Scientist: The target is a bacterial protein with a HicB-like antitoxin domain: MRYPIVVHKDSDSDYGVTVPDIPGCFSAGDTLDTAIENAIEAIECHVEGLLIDGEDIPQPGFAEVHHQNPDFEGGTWAIASVDLSKLSGKAKRINITVPERLLTKIDAKATELGENRSNFLVTAAMEYMSKSV

The starting binder is an antibody Fv: VH: EVQLQESGPSLVKPSQTLSLTCSVTGDLNFRIYLSWIRKFPGNKLEYMGYISSKGGTYYHPSLKSRISITRDTSKNQYYLQLNSVTTEDTATYYCARNTLYYWGQGTSVTVSS VL: DIVLTQSPATLSVTPGDSVSLSCRASQSIYNYLHWYQQKSHESPRLLIKYASERMSGIPSRFSGSGSGTDFTLSINSVETEDFGMYFCQQLKQINFTFGGGTKLEIK

Backbone model:
């Protein structure tokens, strides 16, 4: 899943990061690069906590929508790519049956997005579940 | 289940350092952002800051010169240090995880001569 | 800092009454507001997240509403276990702030 993030520098501290689609999820870092890396980790921690608590996962919005929000003015924008298949470290290996032609399309799309099959499928399932409120 | 328990001294003298521990127990299959919050007499709550799962910290600007939040990942313990305390630091101190969804029981601290 | 003003400070009711608790923000916080309950000698308990989303296990008599600056926690038919303190908290800014609380007590 891809969450837009906005990075800003406090005049007397490290870089701060806001995740517009996950209210209350913040991070910081010494440099721009570490601030972005720490934001990915913060999102993963938040999502893992929500999953363990049985709560819904916030769906990422579009960065261009958030760019219009004046609260984020002057920040540096990035995209935090989160691999949901690697959350917690208690991943279960499962077997599923998928029609061969559909699996080919799945793998091609996952590759186009720079994802592995597992992350693509987990992300798609999470997105589908969020629609069914 | 993940449970949080604060511990430390109930009485601290002015100008000393307040040191508290938050112990995390239960199902630890996930990473934790650990926050500290305090509740003053009269029910005012103040957010103090957090430590991330990678050790990065955020401190409330009003406390930034006196506060330190640290951790020992091998013990699943998180620590609050507040330097140069005054009677205005008398409060109940809580730890909370991940966007404050779950809080510990709290530990009462009095700063008095 | 974003100031949250809760009213009333105390609300005295009889079990079975329906009540509304107010939280007002000094600026728009969209729906980035949590409601907590704290009973004597207990930790705060998250009731409502993001202004209106009830946490798992919270009775349906609790509901939240509002957006922007004005927020309401409603309790339909108060039960004896509902007496205690209620706080709101904003999530718009990293320096989270809380309301002063409303004490719900038996009349």
């Amino acid at each position: 899943m891809r969450y837009p993030i906005v990075v800003h520098k406090d005049s007397d501290s490290d870089y701060g990061v806001t995740v517009p689609d996950i209210p209350g999820c913040f991070s910081a870092g010494d440099t721009l690069d570490t601030a972005i890396e720490n934001a990915i980790e913060a999102i993963e921690c938040h999502v893992e906590g929500l999953l363990i608590d049985g709560e819904d996962i916030p769906q990422p919005g579009f960065a261009e929508v958030h760019h219009q929000n004046p609260d984020f003015e002057g920040g540096t924008w990035a995209i935090a790519s989160v691999d949901l298949s690697k959350l917690s470290g208690k991943a279960k290996r499962i077997n599923i049956t998928v029609p061969e032609r559909l699996l080919t399309k799945i793998d091609a799309k996952a590759t186009e997005l720079g994802e592995n099959r597992s992350n693509f499928l987990v992300t798609a399932a999470m997105e589908y579940m969020s629609k069914s409120v | 289940e993940v449970q949080l328990q604060e511990s430390g001294p109930s009485l601290v003298k002015p100008s000393q350092t307040l040191s508290l521990t938050c112990s995390v127990t239960g199902d630890l299959n996930f990473r934790i952002y650990l926050s500290w919050i305090r509740k003053f007499p009269g029910n005012k709550l103040e957010y103090m800051g957090y430590i991330s799962s990678k050790g990065g910290t955020y401190y409330h600007p009003s406390l930034k010169s006196r506060i330190s939040i640290t951790r020992d990942t091998s013990k699943n313990q998180y620590y609050l240090q507040l330097n140069s305390v005054t009677t205005e630091d008398t409060a109940t101190y809580y730890c909370a995880r991940n966007t404050l969804y779950y809080w510990g029981q709290g530990t009462s601290v009095t700063v008095s001569s | 800092d974003i100031v949250l003003t809760q009213s009333p400070a105390t609300l005295s009711v009889t079990p079975g009454d329906s009540v509304s608790l107010s939280c007002r923000a000094s600026q728009s916080i969209y729906n980035y507001l949590h409601w907590y309950q704290q009973k004597s000698h207990e930790s705060p308990r998250l009731l409502i997240k993001y202004a209106s989303e009830r946490m798992s296990g919270i009775p349906s008599r609790f509901s939240g509403s509002g957006s922007g600056t004005d927020f309401t926690l409603s309790i339909n038919s108060v039960e004896t276990e509902d007496f205690g303190m209620y706080f709101c908290q904003q999530l718009k800014q990293i320096n989270f702030t809380f309301g002063g609380g409303t004490k719900l007590e038996i009349k």

Where do they meet?

Colleague: The heavy chain, H:, lies along an acidic target helix running through Glu41, Cys45 and Asp53. The light chain, L:, covers target Pro23, Gly24 and Phe26 and reaches Glu55 and Asp71. Prefixed residues are the binder's, the rest the target's, and numbering is sequential along each chain. All structures and outcomes here are computed, with no experiment behind them.

Scientist: In the first trial, does L:I94G weaken or strengthen the binder's grip?

Colleague: Neither, the predicted grip is essentially unchanged. L:Ile94 in CDR-L3 rests against target Phe26, which glycine only grazes, while L:Tyr32 gains a hydrogen bond to the Pro20 backbone. The isoleucine seems dispensable, and the starting design remains the current lead.

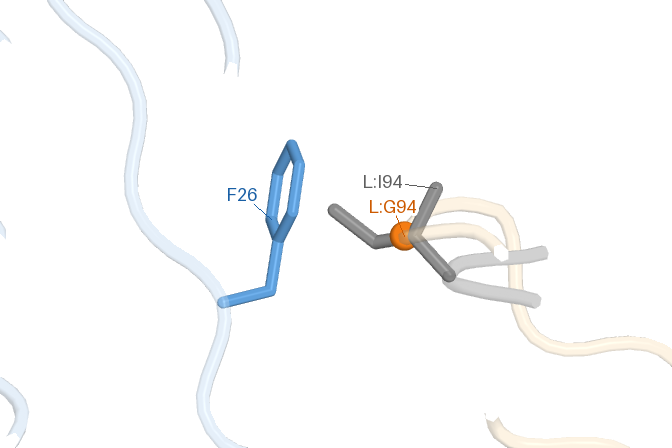
L:I94G beside target Phe26, with the old side chain gray, the new one orange and target residues blue. Only one of the repeated predictions is pictured each time, with dashes for its possible hydrogen bonds; the discussion ignores those that don't recur across predictions.

Scientist: What's the likely effect of H:S52L?

Colleague: Likely a gain in binding, and it becomes the current lead. The CDR-H2 serine hardly reaches target Glu41, whereas leucine nestles against Asn38, Glu41 and Ala42, plausibly filling space along the helix. H:Tyr33 and H:Tyr50 also gain hydrogen bonds to the target strand's backbone, while H:Ser53 and H:Asn98 lose bonds to the helix.

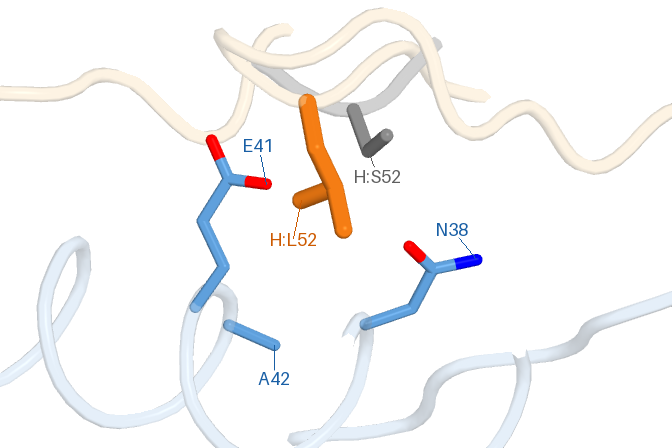
H:S52L with target Asn38, Glu41 and Ala42.

Scientist: Is H:L52V with H:R97Y a gain-of-affinity pair?

Colleague: No, predicted affinity is unchanged, so neither is kept. Valine shifts the contact to target Glu41 and Cys45. In CDR-H3, tyrosine gives up the salt bridge from H:Arg97 to Asp53 and finds no stable partner. Both may be tolerated, although opposing effects could cancel.

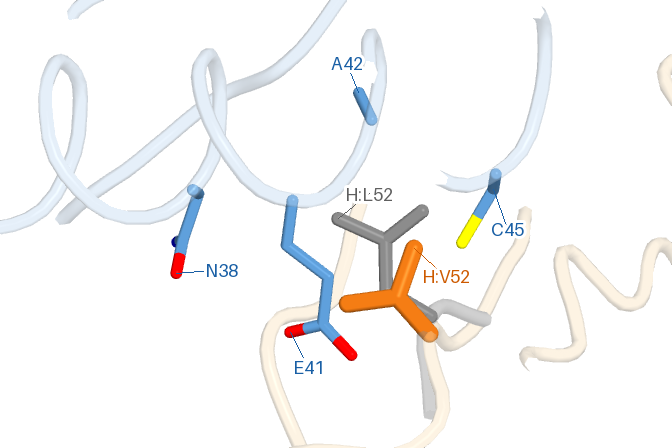
H:L52V with target Asn38, Glu41, Ala42 and Cys45.

Scientist: Does H:R31H strengthen or weaken the complex?

Colleague: It is predicted to do neither, and arginine stays. H:Arg31 in CDR-H1 forms salt bridges with target Glu44 and Glu48 and bonds to the Lys86 backbone. Histidine instead lies against Cys45 and hydrogen-bonds to Glu48, which apparently serves about as well.

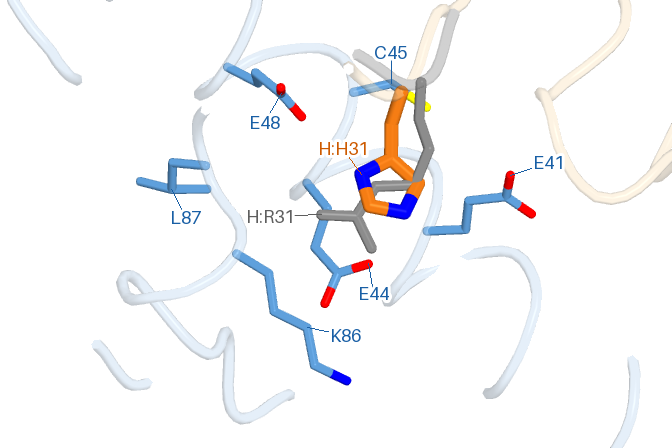
H:R31H with target Glu44, Cys45, Glu48 and Lys86.

Scientist: Summarise the binding consequence of H:Y101R.

Colleague: Enhanced binding is predicted, making this the current lead. The CDR-H3 tyrosine leans on target His46 and Leu50; arginine trades that for salt bridges to Asp53 and Glu55. H:Arg97 loses its bridge to Asp53, and H:Tyr102 gains a hydrogen bond there. A long, positive side chain probably suits this spot because it can reach both carboxylates.

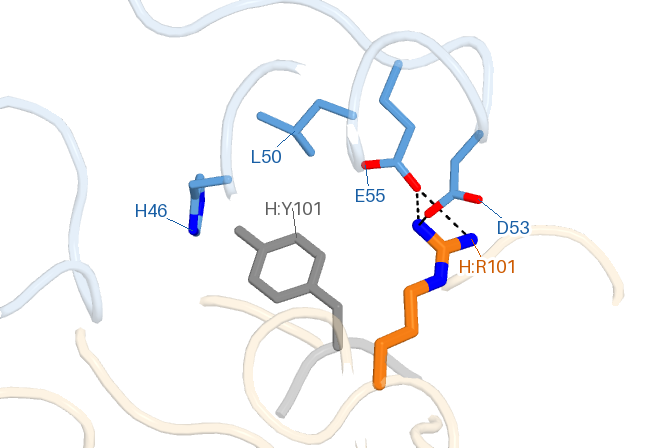
H:Y101R with target His46, Leu50, Asp53 and Glu55.

Scientist: How does L:L91S compare with the current lead?

Colleague: It probably underperforms, and is dropped. L:Leu91 in CDR-L3 covers target Gly24, while serine only skims Pro23, Gly24 and Phe26. Farther off, H:Phe30 leaves Ile52 for Ser88. Target glycine has no side chain to offer, so the binder presumably has to supply the bulk here.

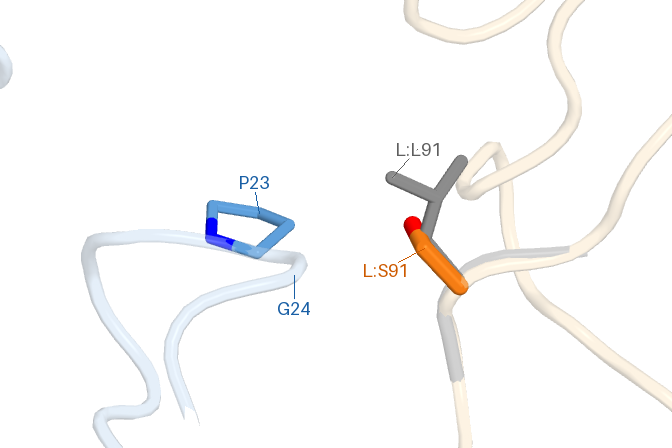
L:L91S with target Pro23 and Gly24, the old binder overlaid on the new pose.

Scientist: Does H:L52E loosen or tighten the grip?

Colleague: It loosens it greatly in the prediction, so leucine stays. Glutamate retains only the contact with target Asn38. The backbone hydrogen bonds from H:Ser53 and H:Lys54 to Glu41 disappear, although H:Arg31 and the H:Ser53 side chain pick up that residue. A negative charge beside Glu41 is probably repelled, and is costly to bury.

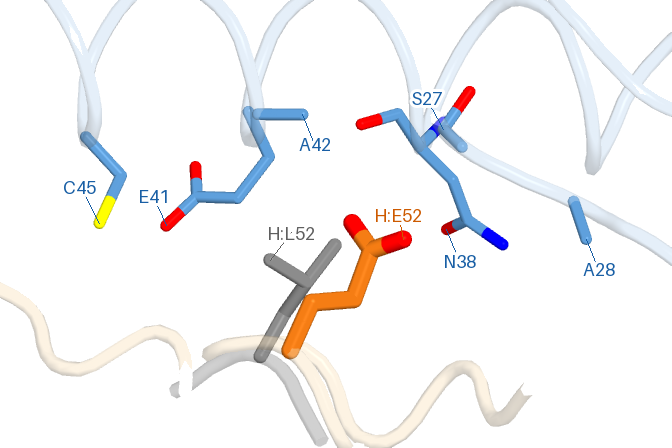
H:L52E with target Asn38, Glu41, Ala42 and Cys45.

Scientist: What should we expect from H:N29H?

Colleague: Likely no real change in binding, and it isn't adopted. The CDR-H1 asparagine only brushes target Glu48, Ser88 and Lys90. Histidine bonds to Ser88 through its own backbone, which needs no particular side chain.

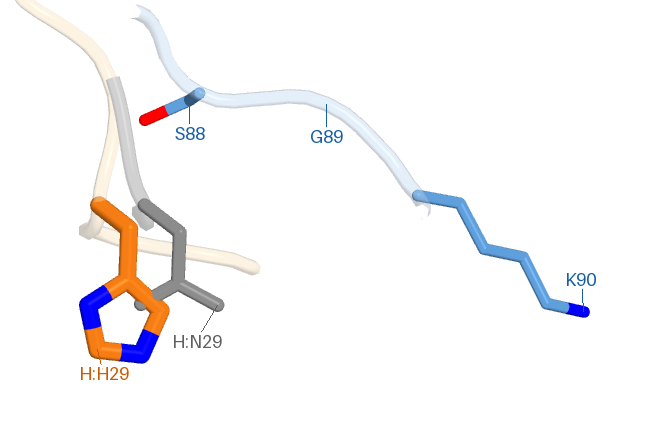
H:N29H with target Ser88, Gly89 and Lys90.

Scientist: Is L:Q93L a gain-of-affinity substitution?

Colleague: No, computed affinity holds level, and glutamine stays. Both side chains at this CDR-L3 position make only glancing contact with target Phe26, so the added hydrophobicity seems to have little to work on.

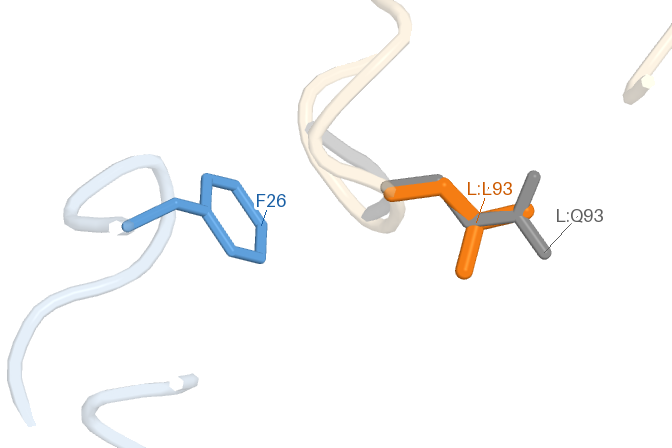
L:Q93L near target Phe26.

Scientist: Is the complex stronger or weaker with H:Y102K?

Colleague: Weaker, by prediction, so tyrosine stays. H:Tyr102 in CDR-H3 both lies against target Asp53 and hydrogen-bonds to it; lysine makes no lasting contact. H:Arg97 regains its bridge to Asp53, while H:Tyr50 loses its bond to the Ala28 backbone. Positive charge near an acidic patch seems of little use unless it actually meets a partner.

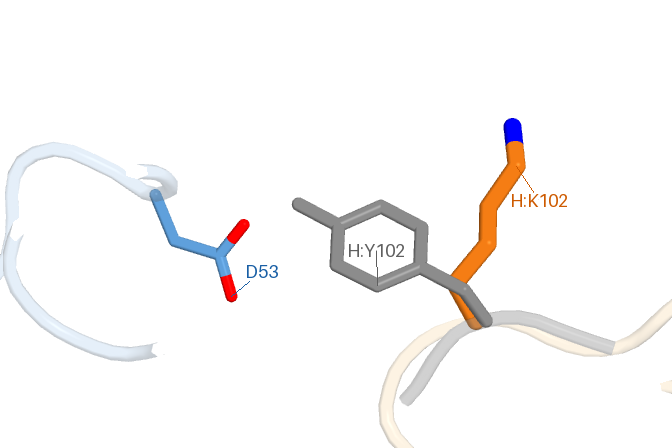
H:Y102K with target Asp53.

Scientist: Sum up what L:L91F with L:I94Q does to binding.

Colleague: Predicted binding is enhanced, and the pair joins the current lead. Phenylalanine covers target Pro23 as well as Gly24, and glutamine maintains the contact with Phe26. L:Lys49 gains contact with Glu55, while H:Thr99 leaves Gly24 and L:Tyr50 loses its bond to the Pro23 backbone. A flat ring against proline and glycine is an appealing explanation, but the credit can't be divided between the substitutions.

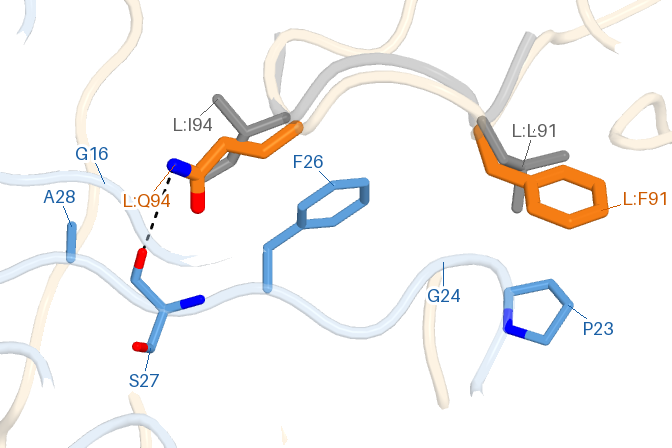
L:L91F and L:I94Q with target Pro23, Gly24 and Phe26.

Scientist: Evaluate H:K54R with H:T99N against the current lead.

Colleague: The pair probably matches it, and isn't kept. In CDR-H2, arginine preserves lysine's contact and backbone hydrogen bond with target Glu41 and adds a salt bridge. In CDR-H3, threonine scarcely meets Gly24 and His46, whereas asparagine settles against His46. H:Tyr50 loses its bond to the Phe26 backbone, perhaps offsetting those additions.

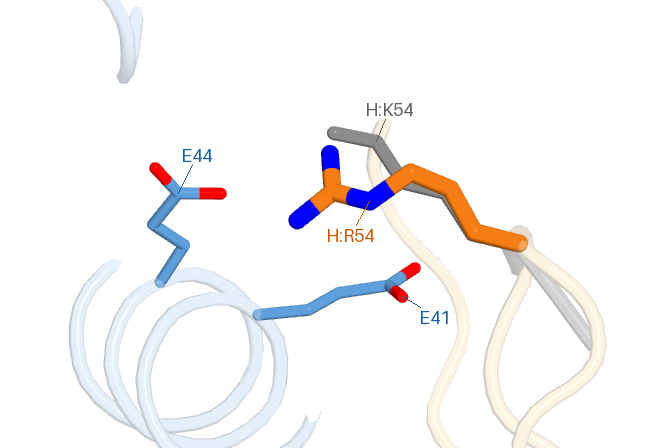
H:K54R with target Glu41 and Glu44.

Scientist: Do H:Y50I and L:K49L together weaken or strengthen the grip?

Colleague: They weaken the predicted grip sharply, and both are discarded. H:Tyr50 in CDR-H2 hydrogen-bonds to the target Phe26 backbone, and the framework residue L:Lys49 forms a salt bridge with Glu55. Neither aliphatic replacement can make such a bond or holds any steady contact. The binder shifts, and H:Tyr58 leaves Ala28. Either substitution, or both, could be responsible.

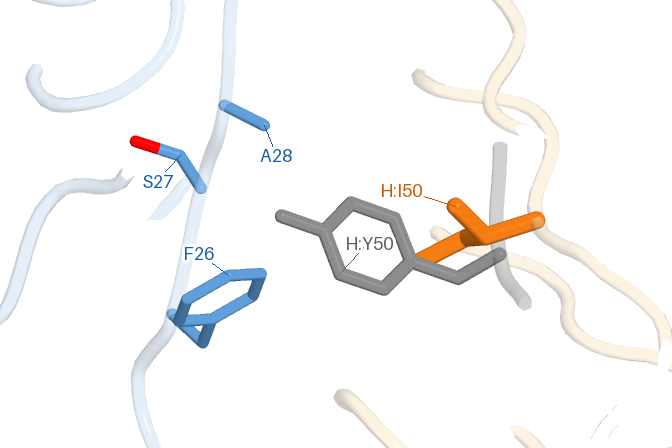
H:Y50I with target Phe26, Ser27 and Ala28.

Scientist: What's the likely effect of H:L52S with L:F91L?

Colleague: Likely a large loss in binding, so the current lead stands. Both restore starting residues. Serine gives up target Asn38 and Ala42 and hardly reaches Glu41, while leucine keeps Gly24 but loses Pro23. H:Tyr58 and L:Lys49 also lose packing contacts. This fits a need for bulk at both sites, without showing each one's share.

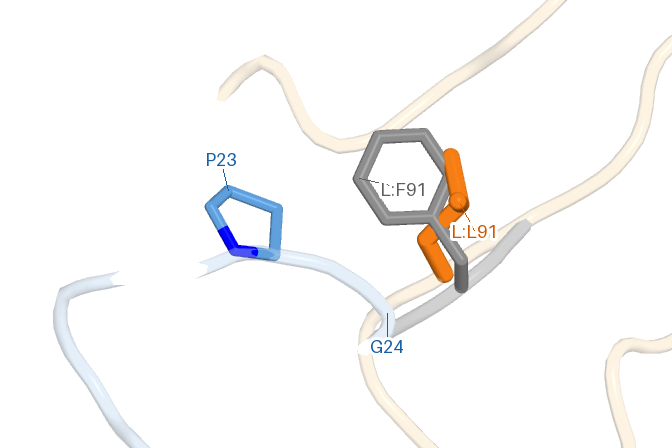
L:F91L with target Pro23 and Gly24, the old binder overlaid on the new pose.

Scientist: Does H:K54R alone bring a gain in affinity?

Colleague: No, modelled affinity is unchanged, and lysine stays. Arginine makes the same contact and backbone hydrogen bond with target Glu41, this time without a salt bridge. The two long, basic side chains look interchangeable here.

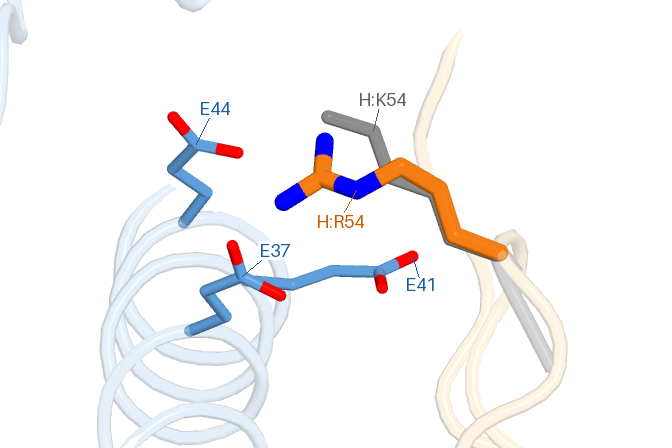
H:K54R with target Glu37, Glu41 and Glu44.

Scientist: Does H:T99N alone strengthen or weaken the complex?

Colleague: Neither, according to the prediction, so threonine stays. Asparagine again sits closer against target His46, and H:Ser53 gains a hydrogen bond to Glu41. The contacts don't explain why this brings no benefit.

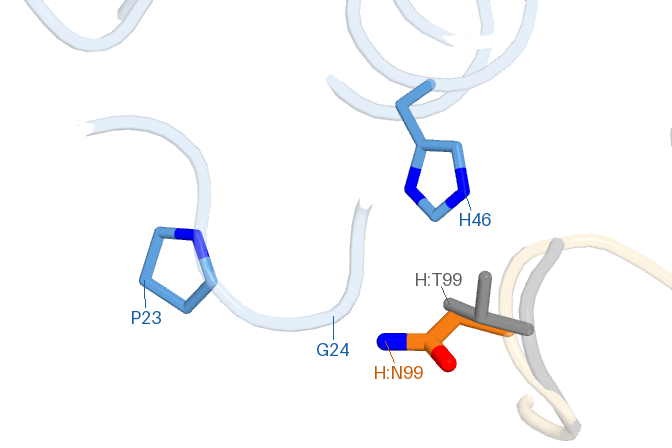
H:T99N with target Pro23, Gly24 and His46, the old binder overlaid on the new pose.

Scientist: Which design is best overall?

Colleague: The one carrying H:S52L, H:Y101R, L:L91F and L:I94Q. It is predicted to bind far better than the start, with a confidently modelled interface: VH: EVQLQESGPSLVKPSQTLSLTCSVTGDLNFRIYLSWIRKFPGNKLEYMGYILSKGGTYYHPSLKSRISITRDTSKNQYYLQLNSVTTEDTATYYCARNTLRYWGQGTSVTVSS VL: DIVLTQSPATLSVTPGDSVSLSCRASQSIYNYLHWYQQKSHESPRLLIKYASERMSGIPSRFSGSGSGTDFTLSINSVETEDFGMYFCQQFKQQNFTFGGGTKLEIK

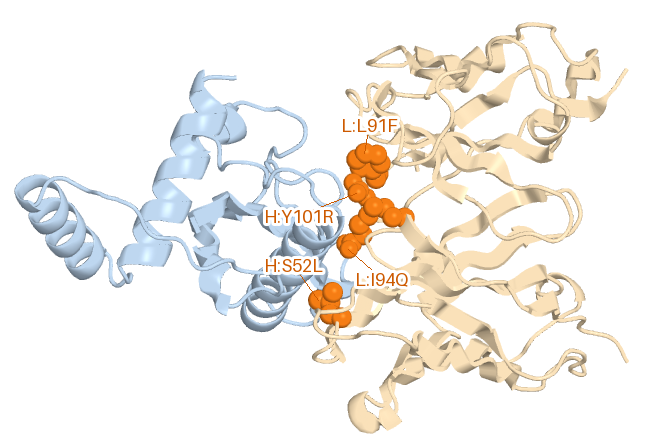
The whole final complex, with the target pale blue, the binder pale orange and side chains that differ from the start as orange spheres.

Scientist: So what does this target want from a binder?

Colleague: The predictions favor hydrophobic bulk in two places: leucine at H:52 against target Asn38, Glu41 and Ala42, with valine possibly serving, and a large side chain at L:91 over Pro23 and Gly24, where phenylalanine does best when accompanied by L:Gln94. At target Asp53 and Glu55, they favor arginine at H:101 and tyrosine at H:102. H:Tyr50 and L:Lys49 are worth retaining for their polar bonds, although they are only assessed together. H:29, H:31, H:54, H:99, L:93 and L:94 tolerate the alternatives tried.

They count against an acidic residue at H:52, serine at H:52 or L:91, lysine at H:102, and aliphatic replacements for H:Tyr50 and L:Lys49 together. Even on this acidic surface, positive charge appears to help only where it can reach a carboxylate.